Scientist: The target is SimB, with this sequence: MLIRLFLVLSFLTFNVFADEVDFSKVDCNSVETRKALIEEYNEILSSYGITVVDSYNQKTIQKEINKLVCYGVYKYSDGSSEYVIYKAYPNSLGELISEFKPINE

The starting nanobody, numbered sequentially along its chain, is: QVQLQESGGGLVQAGGSLRLSCAASGYTIGNKPAGWYRQAPGKEREFVAAIAMFNLTAYADSVKGRFTISRDNAKNTVYLQMNSLKPEDTAVYYCAAARRFSGSTFDYWGQGTQVTVSS

Predicted complex (target, then binder):
Amino acid sequence: MLIRLFLVLSFLTFNVFADEVDFSKVDCNSVETRKALIEEYNEILSSYGITVVDSYNQKTIQKEINKLVCYGVYKYSDGSSEYVIYKAYPNSLGELISEFKPINE
Amino acid sequence: QVQLQESGGGLVQAGGSLRLSCAASGYTIGNKPAGWYRQAPGKEREFVAAIAMFNLTAYADSVKGRFTISRDNAKNTVYLQMNSLKPEDTAVYYCAAARRFSGSTFDYWGQGTQVTVSS
Repeated sequence: MLIRLFLVLSFLTFNVFADEVDFSKVDCNSVETRKALIEEYNEILSSYGITVVDSYNQKTIQKEINKLVCYGVYKYSDGSSEYVIYKAYPNSLGELISEFKPINE
Repeated sequence: QVQLQESGGGLVQAGGSLRLSCAASGYTIGNKPAGWYRQAPGKEREFVAAIAMFNLTAYADSVKGRFTISRDNAKNTVYLQMNSLKPEDTAVYYCAAARRFSGSTFDYWGQGTQVTVSS
């Protein structure tokens, strides 16, 4: 519990996508999306010695141009799991920000 | 040693089609951003198309509706299908790929493949 509470920031930005990234057709629970988010999260987590091994029960909370919010379960290599909010949105520089925020007690 | 190798360029008549391939070695593209740029003689390199996570795509206005970017992660390869080609599409086409999910520019570049569209 204590060692699992963390806020992780990752940037998924390229100048060519800042104005034209359309999340409106994304399904957070699709196999394609779950694989992509696992891959991104594992890049962030690689220095912490833990990996995501599965993701399921993802709900698409928001999906529009330059805004995506997913919520669902991530299972880790140590056998634990938790709910995580994923967000993708622009910063003030026009770069798309993505972040994973575990929901813990 | 990361390498991006373009292929599929050549000479084609206006209105014709070509499919460019970009095979990566020494690194896995995965769902990280990748794209295509082009440079005509005497001009600056310009953006053509990109693909990122969720198969999200972006295109330069000059190619929208005519070009389609795609990728095959099993082959570690990105494609550019170019239809309804015009003489203005004549250029060296460069593949580009990101090392990471985050960033504002592409880190890896191919050496380019010539596309020549005759009228």

Colleague: Every structure and every effect on binding here is a computational judgment about a modelled interface, not a measurement.

Scientist: The first step changes the binder's CDR3 loop: phenylalanine 101 to methionine and serine 102 to methionine. Would this variant lose its grip?

Colleague: Yes, its predicted grip loosens greatly. Phe101 lies against the target's Leu12, Glu39, Glu40 and Glu43, with a backbone hydrogen bond to Glu43, while Ser102 touches target Phe11. The variant has no reliable placement. Flexible methionine may be a poor substitute for a flat ring, but either mutation could be responsible.

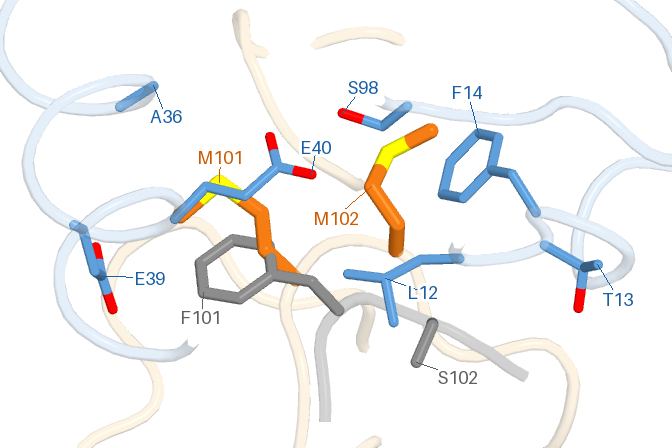
Phenylalanine 101 and serine 102 to methionine, with old side chains gray, new ones orange and target residues, including Leu12, Glu39 and Glu40, blue. The close-ups each come from a single predicted structure, whose polar contacts are dashed; the text goes by what most predictions agree on, which may be fewer bonds.

Scientist: Could serine 102 to arginine, with serine 104 to glycine, weaken the interaction?

Colleague: Yes, a large weakening is predicted. Ser102 rests on target Phe11 and Ser104 only grazes target Thr13, yet replacing both leaves no dependable complex. Arginine's bulk or glycine's flexibility might unsettle CDR3.

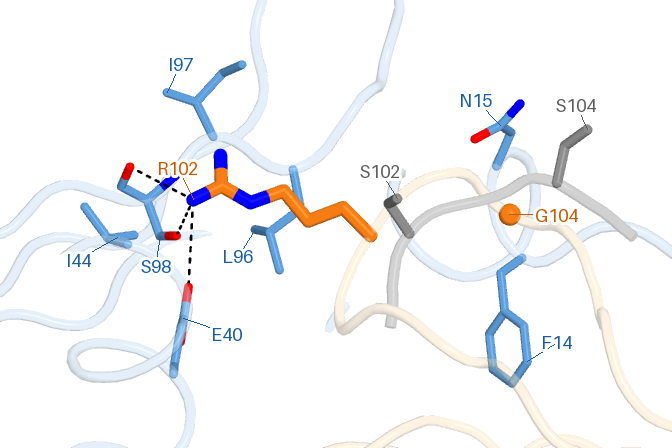
Serine 102 to arginine and serine 104 to glycine, with target Phe14, Asn15 and Glu40.

Scientist: Would serine 102 to threonine alone raise or lower binding?

Colleague: Lower it, the prediction says. The binder shifts, and Thr102 trades target Phe11 for Leu96 and Ile97, hydrogen bonding to Leu96's backbone. Binder Gly103 also switches its bond from target Thr13 to Leu96. Meanwhile target Glu43 loses its contact with Arg100 and its hydrogen bond with Phe101. One extra methyl group seems enough to favor a poorer arrangement.

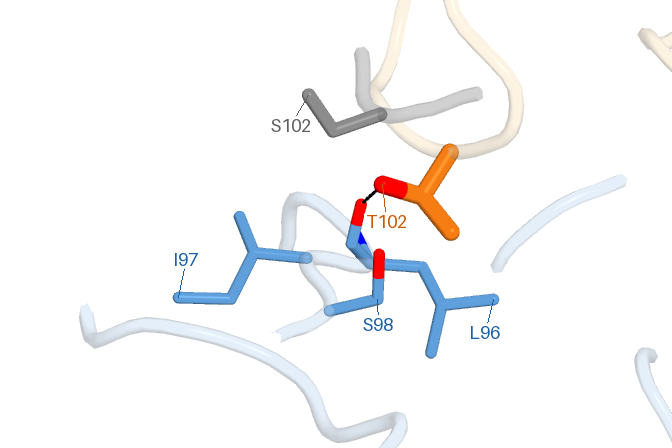
Serine 102 to threonine near target Leu96, Ile97 and Ser98, with the old binder laid onto the new pose.

Scientist: True or false: phenylalanine 54 to lysine, in CDR2, would boost affinity.

Colleague: False; predicted affinity drops steeply. Phe54 fills a largely hydrophobic pocket formed by the target's Phe23, Val26, Thr33, Ala36, Leu37, Leu68 and Tyr86. With lysine, no convincing binding mode emerges, probably because it removes the ring and offers a charge that is costly to bury.

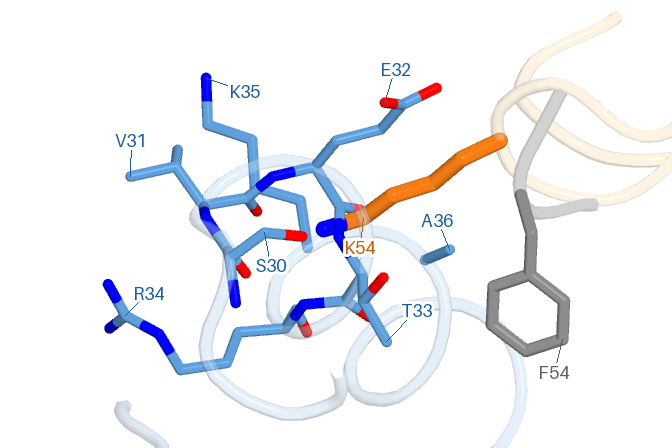
Phenylalanine 54 to lysine, overlaid on the earlier pose, with target Glu32, Thr33 and Ala36.

Scientist: Would glycine 30 to asparagine, in CDR1, plus serine 102 to phenylalanine be preferred over the starting design?

Colleague: No, the start is expected to bind far better. Gly30 skims target Glu39 and Ser102 meets target Phe11, but their replacements cannot be placed with confidence. Both mutations enlarge small residues, so either might distort its loop.

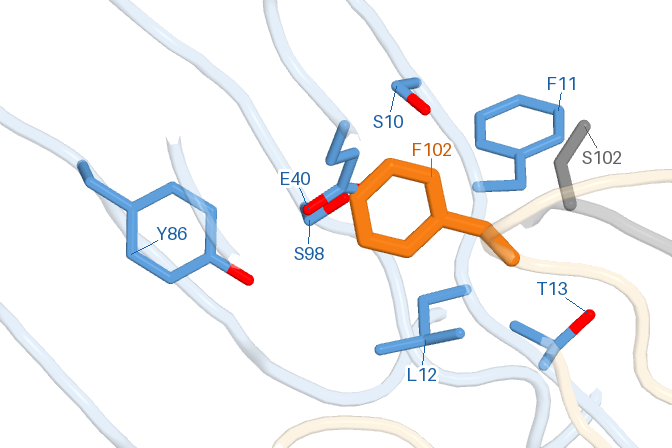
Serine 102 to phenylalanine, overlaid on the earlier pose, with target Phe11, Leu12 and Thr13.

Scientist: With proline 33 to tryptophan and phenylalanine 101 to lysine, would the binder lose its hold?

Colleague: Yes, its modelled hold is much looser. Pro33, in CDR1, sits against target Phe14, and Phe101 covers the glutamates of the target's helix. Lysine might seem suited to those acids, but the variant finds no credible position. Losing proline's rigidity, the aromatic ring or both could explain that.

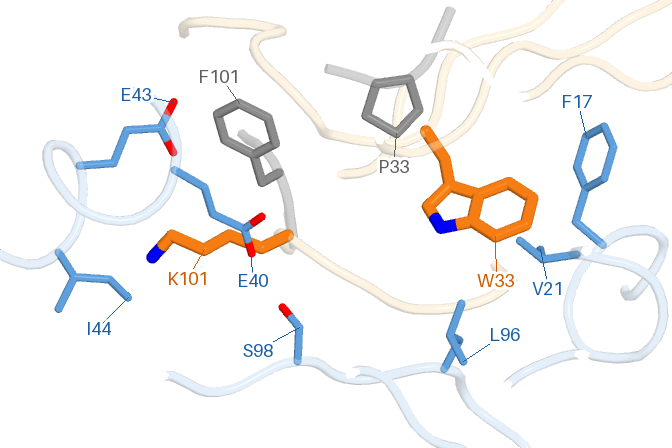
Proline 33 to tryptophan and phenylalanine 101 to lysine, with target Phe17, Glu40 and Glu43.

Scientist: Could asparagine 55 to arginine and tyrosine 59 to asparagine, both in CDR2, weaken binding?

Colleague: Yes, they are predicted to. Asn55 hardly reaches target Glu32, whereas Arg55 forms a salt bridge with it. Position 59 has no lasting target contact either way, and binder Gly103 loses its backbone bond to target Thr13. A salt bridge competing with water may earn little, or Tyr59 may support the nanobody itself; this pair cannot tell us which.

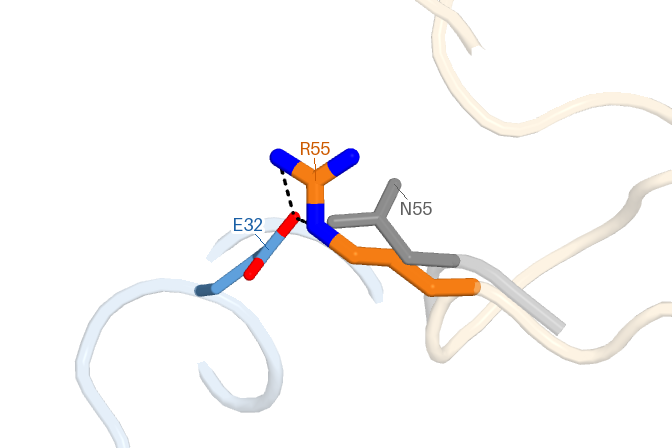
Asparagine 55 to arginine, with target Glu32.

Scientist: Should phenylalanine 101 to tyrosine raise or lower binding?

Colleague: Lower it sharply, by the prediction. Tyrosine only adds a hydroxyl, yet the fit against target Leu12 and the helix glutamates gives way to an uncertain placement. The site may lack room for it, though no contact shows this.

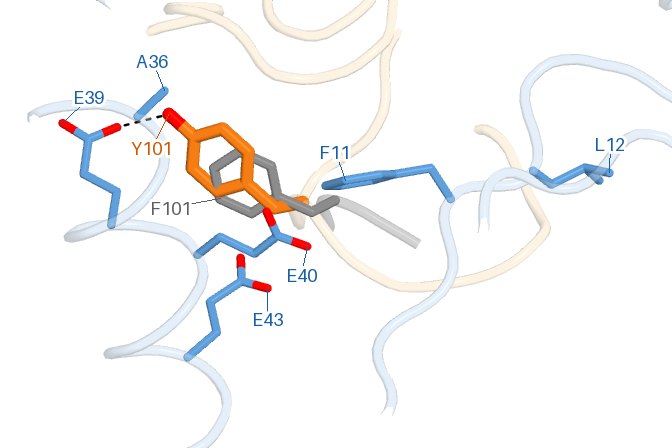
Phenylalanine 101 to tyrosine, with target Leu12, Glu39, Glu40 and Glu43.

Scientist: True or false: glycine 30 to serine would increase affinity.

Colleague: False; computed affinity falls a long way, and no trustworthy pose remains. Gly30's faint contact with target Glu39 does not explain that. Glycine allows backbone angles that other residues resist, and CDR1 may need them.

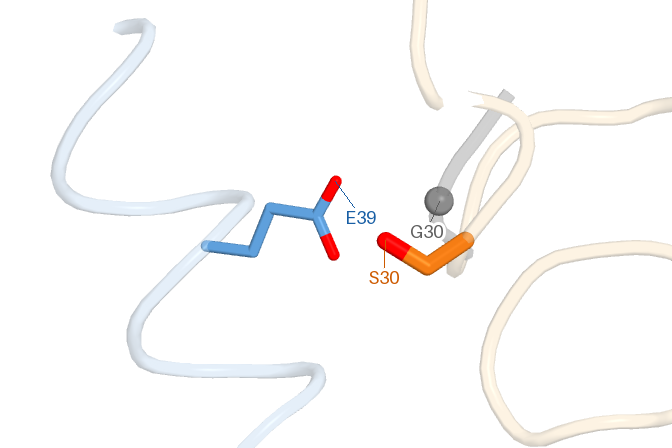
Glycine 30 to serine, overlaid on the earlier pose, with target Glu39.

Scientist: Would phenylalanine 101 to arginine be the better choice for engaging the target?

Colleague: No, the working design, still the starting sequence, is predicted to bind far better. Arginine could in principle pair with target Glu39, Glu40 or Glu43, but no reliable complex forms. Taken with the other replacements, this suggests that phenylalanine's exact shape matters more here than complementary charge.

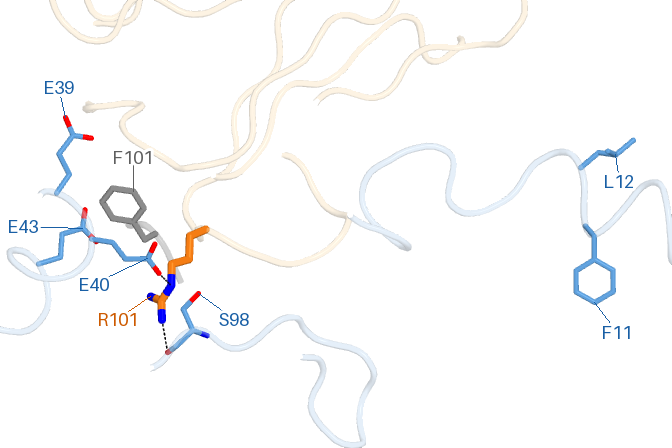
Phenylalanine 101 to arginine, with target Leu12, Glu39, Glu40 and Glu43.

Scientist: Would asparagine 31 to histidine, in CDR1, loosen the grip?

Colleague: No, the predicted grip tightens. Asn31 touches target Ala36 and hydrogen bonds to Glu39 through both side chain and backbone. His31 keeps all that, adds a hydrogen bond to target Glu32 and leans on Lys35. Its larger polar ring apparently spans more of the helix. Elsewhere, binder Met53 picks up target Phe11, and Gly103 loses its bond to target Thr13. His31 joins the working design.

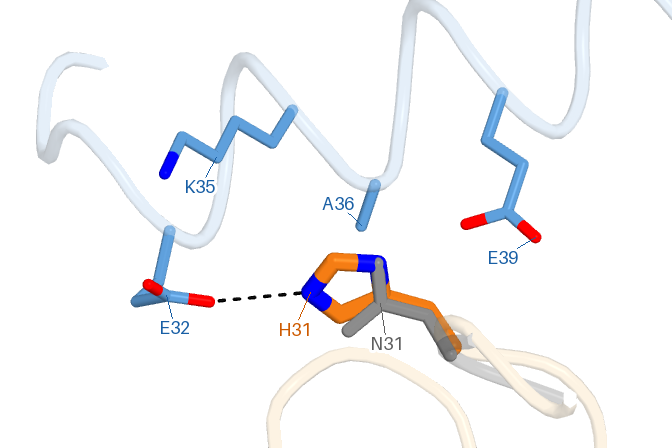
Asparagine 31 to histidine, with target Glu32, Lys35, Ala36 and Glu39.

Scientist: Could serine 104 to tyrosine weaken that design's interaction?

Colleague: Yes, that is the expectation. Ser104 only brushes target Leu12 and Thr13, while Tyr104 reaches Phe17, Val21 and Leu96 in a shifted pose. Binder Lys32 moves its salt bridge from target Glu39 to Glu43, and Met53 leaves target Phe11 and Leu37. The new contacts seem not to repay the rearrangement, so serine stays.

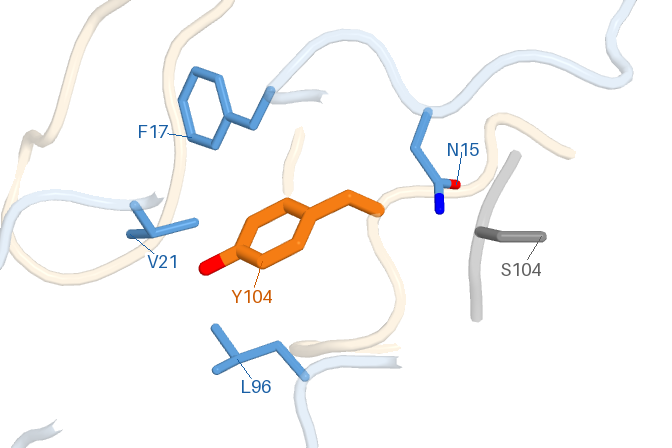
Serine 104 to tyrosine near target Phe17, Val21 and Leu96, with the old binder laid onto the new pose.

Scientist: Would alanine 58 to glutamine, with threonine 105 to glutamate, raise or lower binding?

Colleague: Raise it, according to the prediction. In CDR2, Ala58 touches target Phe17; Gln58 instead rests on Ala18 and hydrogen bonds to Glu20's backbone. In CDR3, Thr105 has no steady partner, and Glu105 just grazes target Val16. Binder Phe54 also gains target Ala36, while Met53 loses target Phe11. Glutamine's bond is a plausible cause, but neither mutation is tested alone. Both enter the working design.

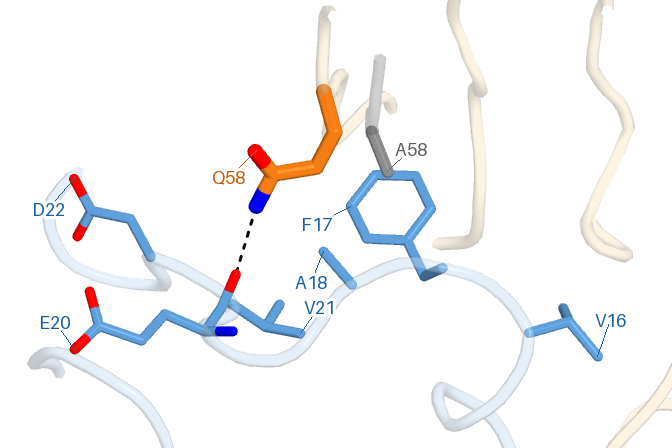
Alanine 58 to glutamine, with target Phe17, Ala18 and Glu20.

Scientist: True or false: phenylalanine 106 to valine, in CDR3, would improve affinity.

Colleague: False; modelled affinity goes far down. Phe106 lies on target Val16, whereas the smaller valine scarcely reaches Asn15. The binder moves and makes some new contacts, but target Glu43 loses both Arg100's packing and Phe101's backbone bond. The large ring may brace CDR3 in position.

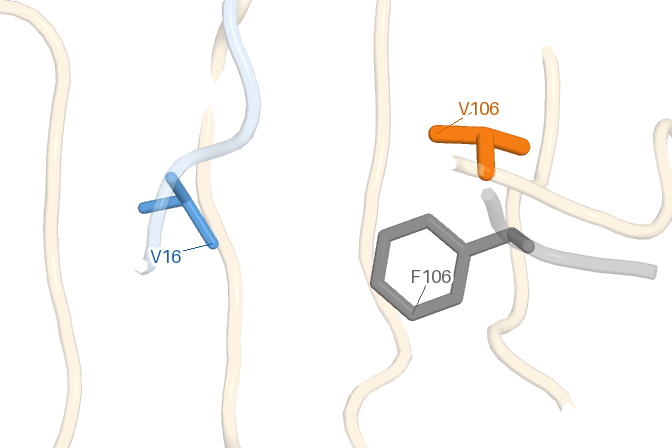
Phenylalanine 106 to valine, with target Val16.

Scientist: Would alanine 52 to leucine, in CDR2, be preferred over the working design?

Colleague: Yes, it is predicted to bind better. Ala52 has no consistent target contact at this stage. Leu52 reaches the target's Phe17 and Val21, and binder Leu56 gains target Val26. The longer nonpolar side chain appears to fill a hydrophobic gap without displacing its neighbors. Leu52 is carried forward.

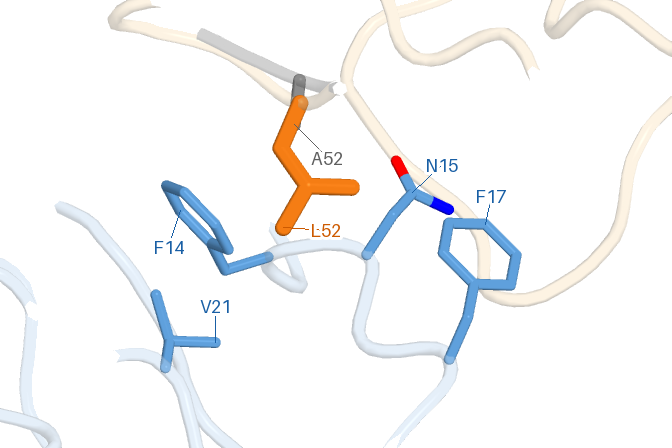
Alanine 52 to leucine, with target Phe17 and Val21.

Scientist: Would glutamine 58 to lysine cost the binder some grip?

Colleague: Yes, the computed grip loosens. Gln58 now hydrogen bonds to the backbone of target Ala18 and Glu20. Lys58 bonds to the backbone of Val16 and Asp19 instead and rests on Val16, while binder Leu52 loses target Phe17. Glutamine's amide, able to both donate and accept hydrogen bonds, may suit this loop better, and it stays.

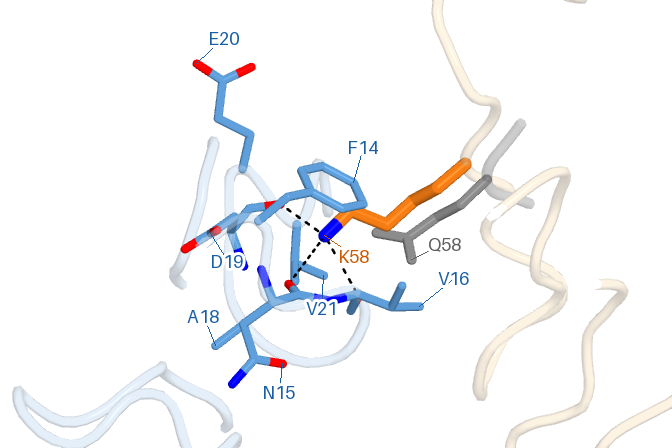
Glutamine 58 to lysine, with target Val16, Ala18, Asp19 and Glu20.

Scientist: Could glycine 30 to histidine with phenylalanine 54 to arginine weaken the interaction?

Colleague: Yes, severely, in the prediction. Gly30 lies at the edge of target Glu39 and Phe54 occupies the hydrophobic pocket, but the variant has no well-defined docking. Each position has already resisted a single mutation, so both may contribute.

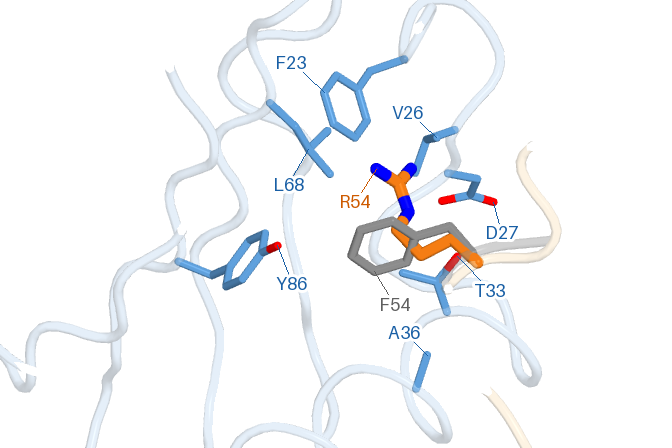
Phenylalanine 54 to arginine, overlaid on the earlier pose, with target Phe23, Leu68 and Tyr86.

Scientist: Would alanine 50 to phenylalanine plus glutamine 58 to isoleucine, both in CDR2, raise or lower binding?

Colleague: They are expected to lower it greatly. Phe50 adds target Phe14 to alanine's contact with Phe17. Ile58 touches target Phe17 and Glu20 but cannot make glutamine's hydrogen bonds. The binder repositions, taking Phe101 off target Glu39 and Glu40, and Leu56 off target Val26. Crowding at 50, the missing bonds at 58 or both may be responsible.

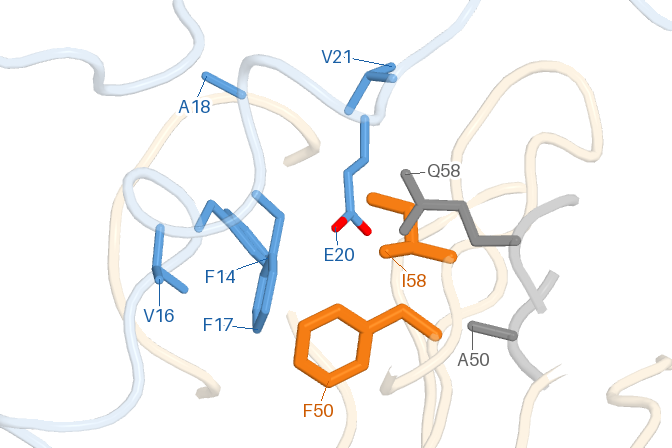
Alanine 50 to phenylalanine and glutamine 58 to isoleucine, with target Phe14, Phe17 and Glu20.

Scientist: True or false: methionine 53 to tyrosine, in CDR2, would boost affinity.

Colleague: False; predicted affinity falls heavily. Met53 nestles against Ala36, Leu37 and Glu40 on the target's helix, and Tyr53 abandons them for Phe14. A rigid ring probably cannot follow the surface as flexible methionine does.

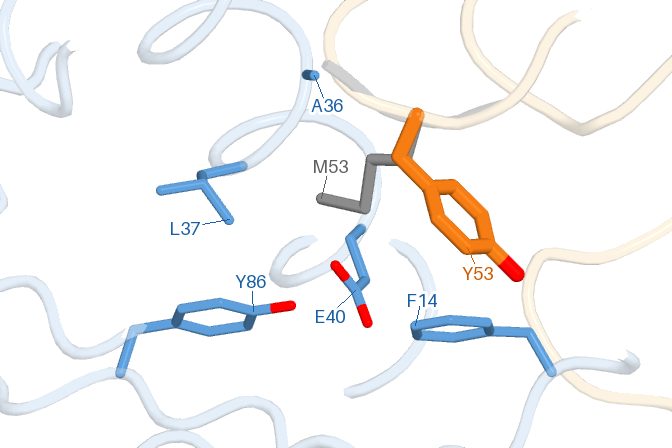
Methionine 53 to tyrosine, with target Phe14, Ala36, Leu37 and Glu40.

Scientist: Which design comes out best overall?

Colleague: The one combining asparagine 31 to histidine, alanine 52 to leucine, alanine 58 to glutamine and threonine 105 to glutamate. Its interface is confidently modelled, and it is predicted to bind far better than the start. Its sequence is: QVQLQESGGGLVQAGGSLRLSCAASGYTIGHKPAGWYRQAPGKEREFVAAILMFNLTQYADSVKGRFTISRDNAKNTVYLQMNSLKPEDTAVYYCAAARRFSGSEFDYWGQGTQVTVSS

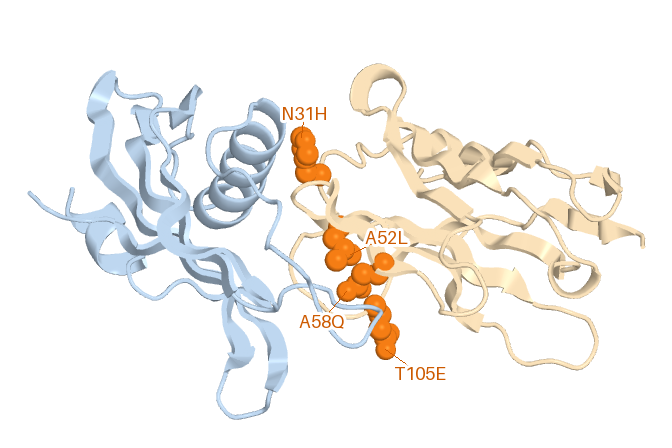
The whole final complex, with the target pale blue, the binder pale orange and side chains that differ from the start as orange spheres.

Scientist: So what does SimB want from a binder?

Colleague: The predictions favor nonpolar anchors of the right shape: Phe54 in the pocket around target Phe23, Leu37, Leu68 and Tyr86, flexible Met53 against the helix, and Phe101 across target Glu39, Glu40 and Glu43. Around target Phe17, they favor a hydrophobic cluster of binder Pro33, Phe47, Ala50, Leu52 and Phe106. Polar side chains suit position 31, where histidine links target Glu32 and Glu39, and position 58, where glutamine bonds to the backbone of the target's loop.

They disfavor positive charge at binder positions 54, 58 and 101, even with acidic target residues nearby, along with tyrosine at 53 or 101, a smaller residue at 106, and added bulk at Gly30, Ser102 or Ser104. The favored mutations add contacts while leaving the pose and its anchors in place.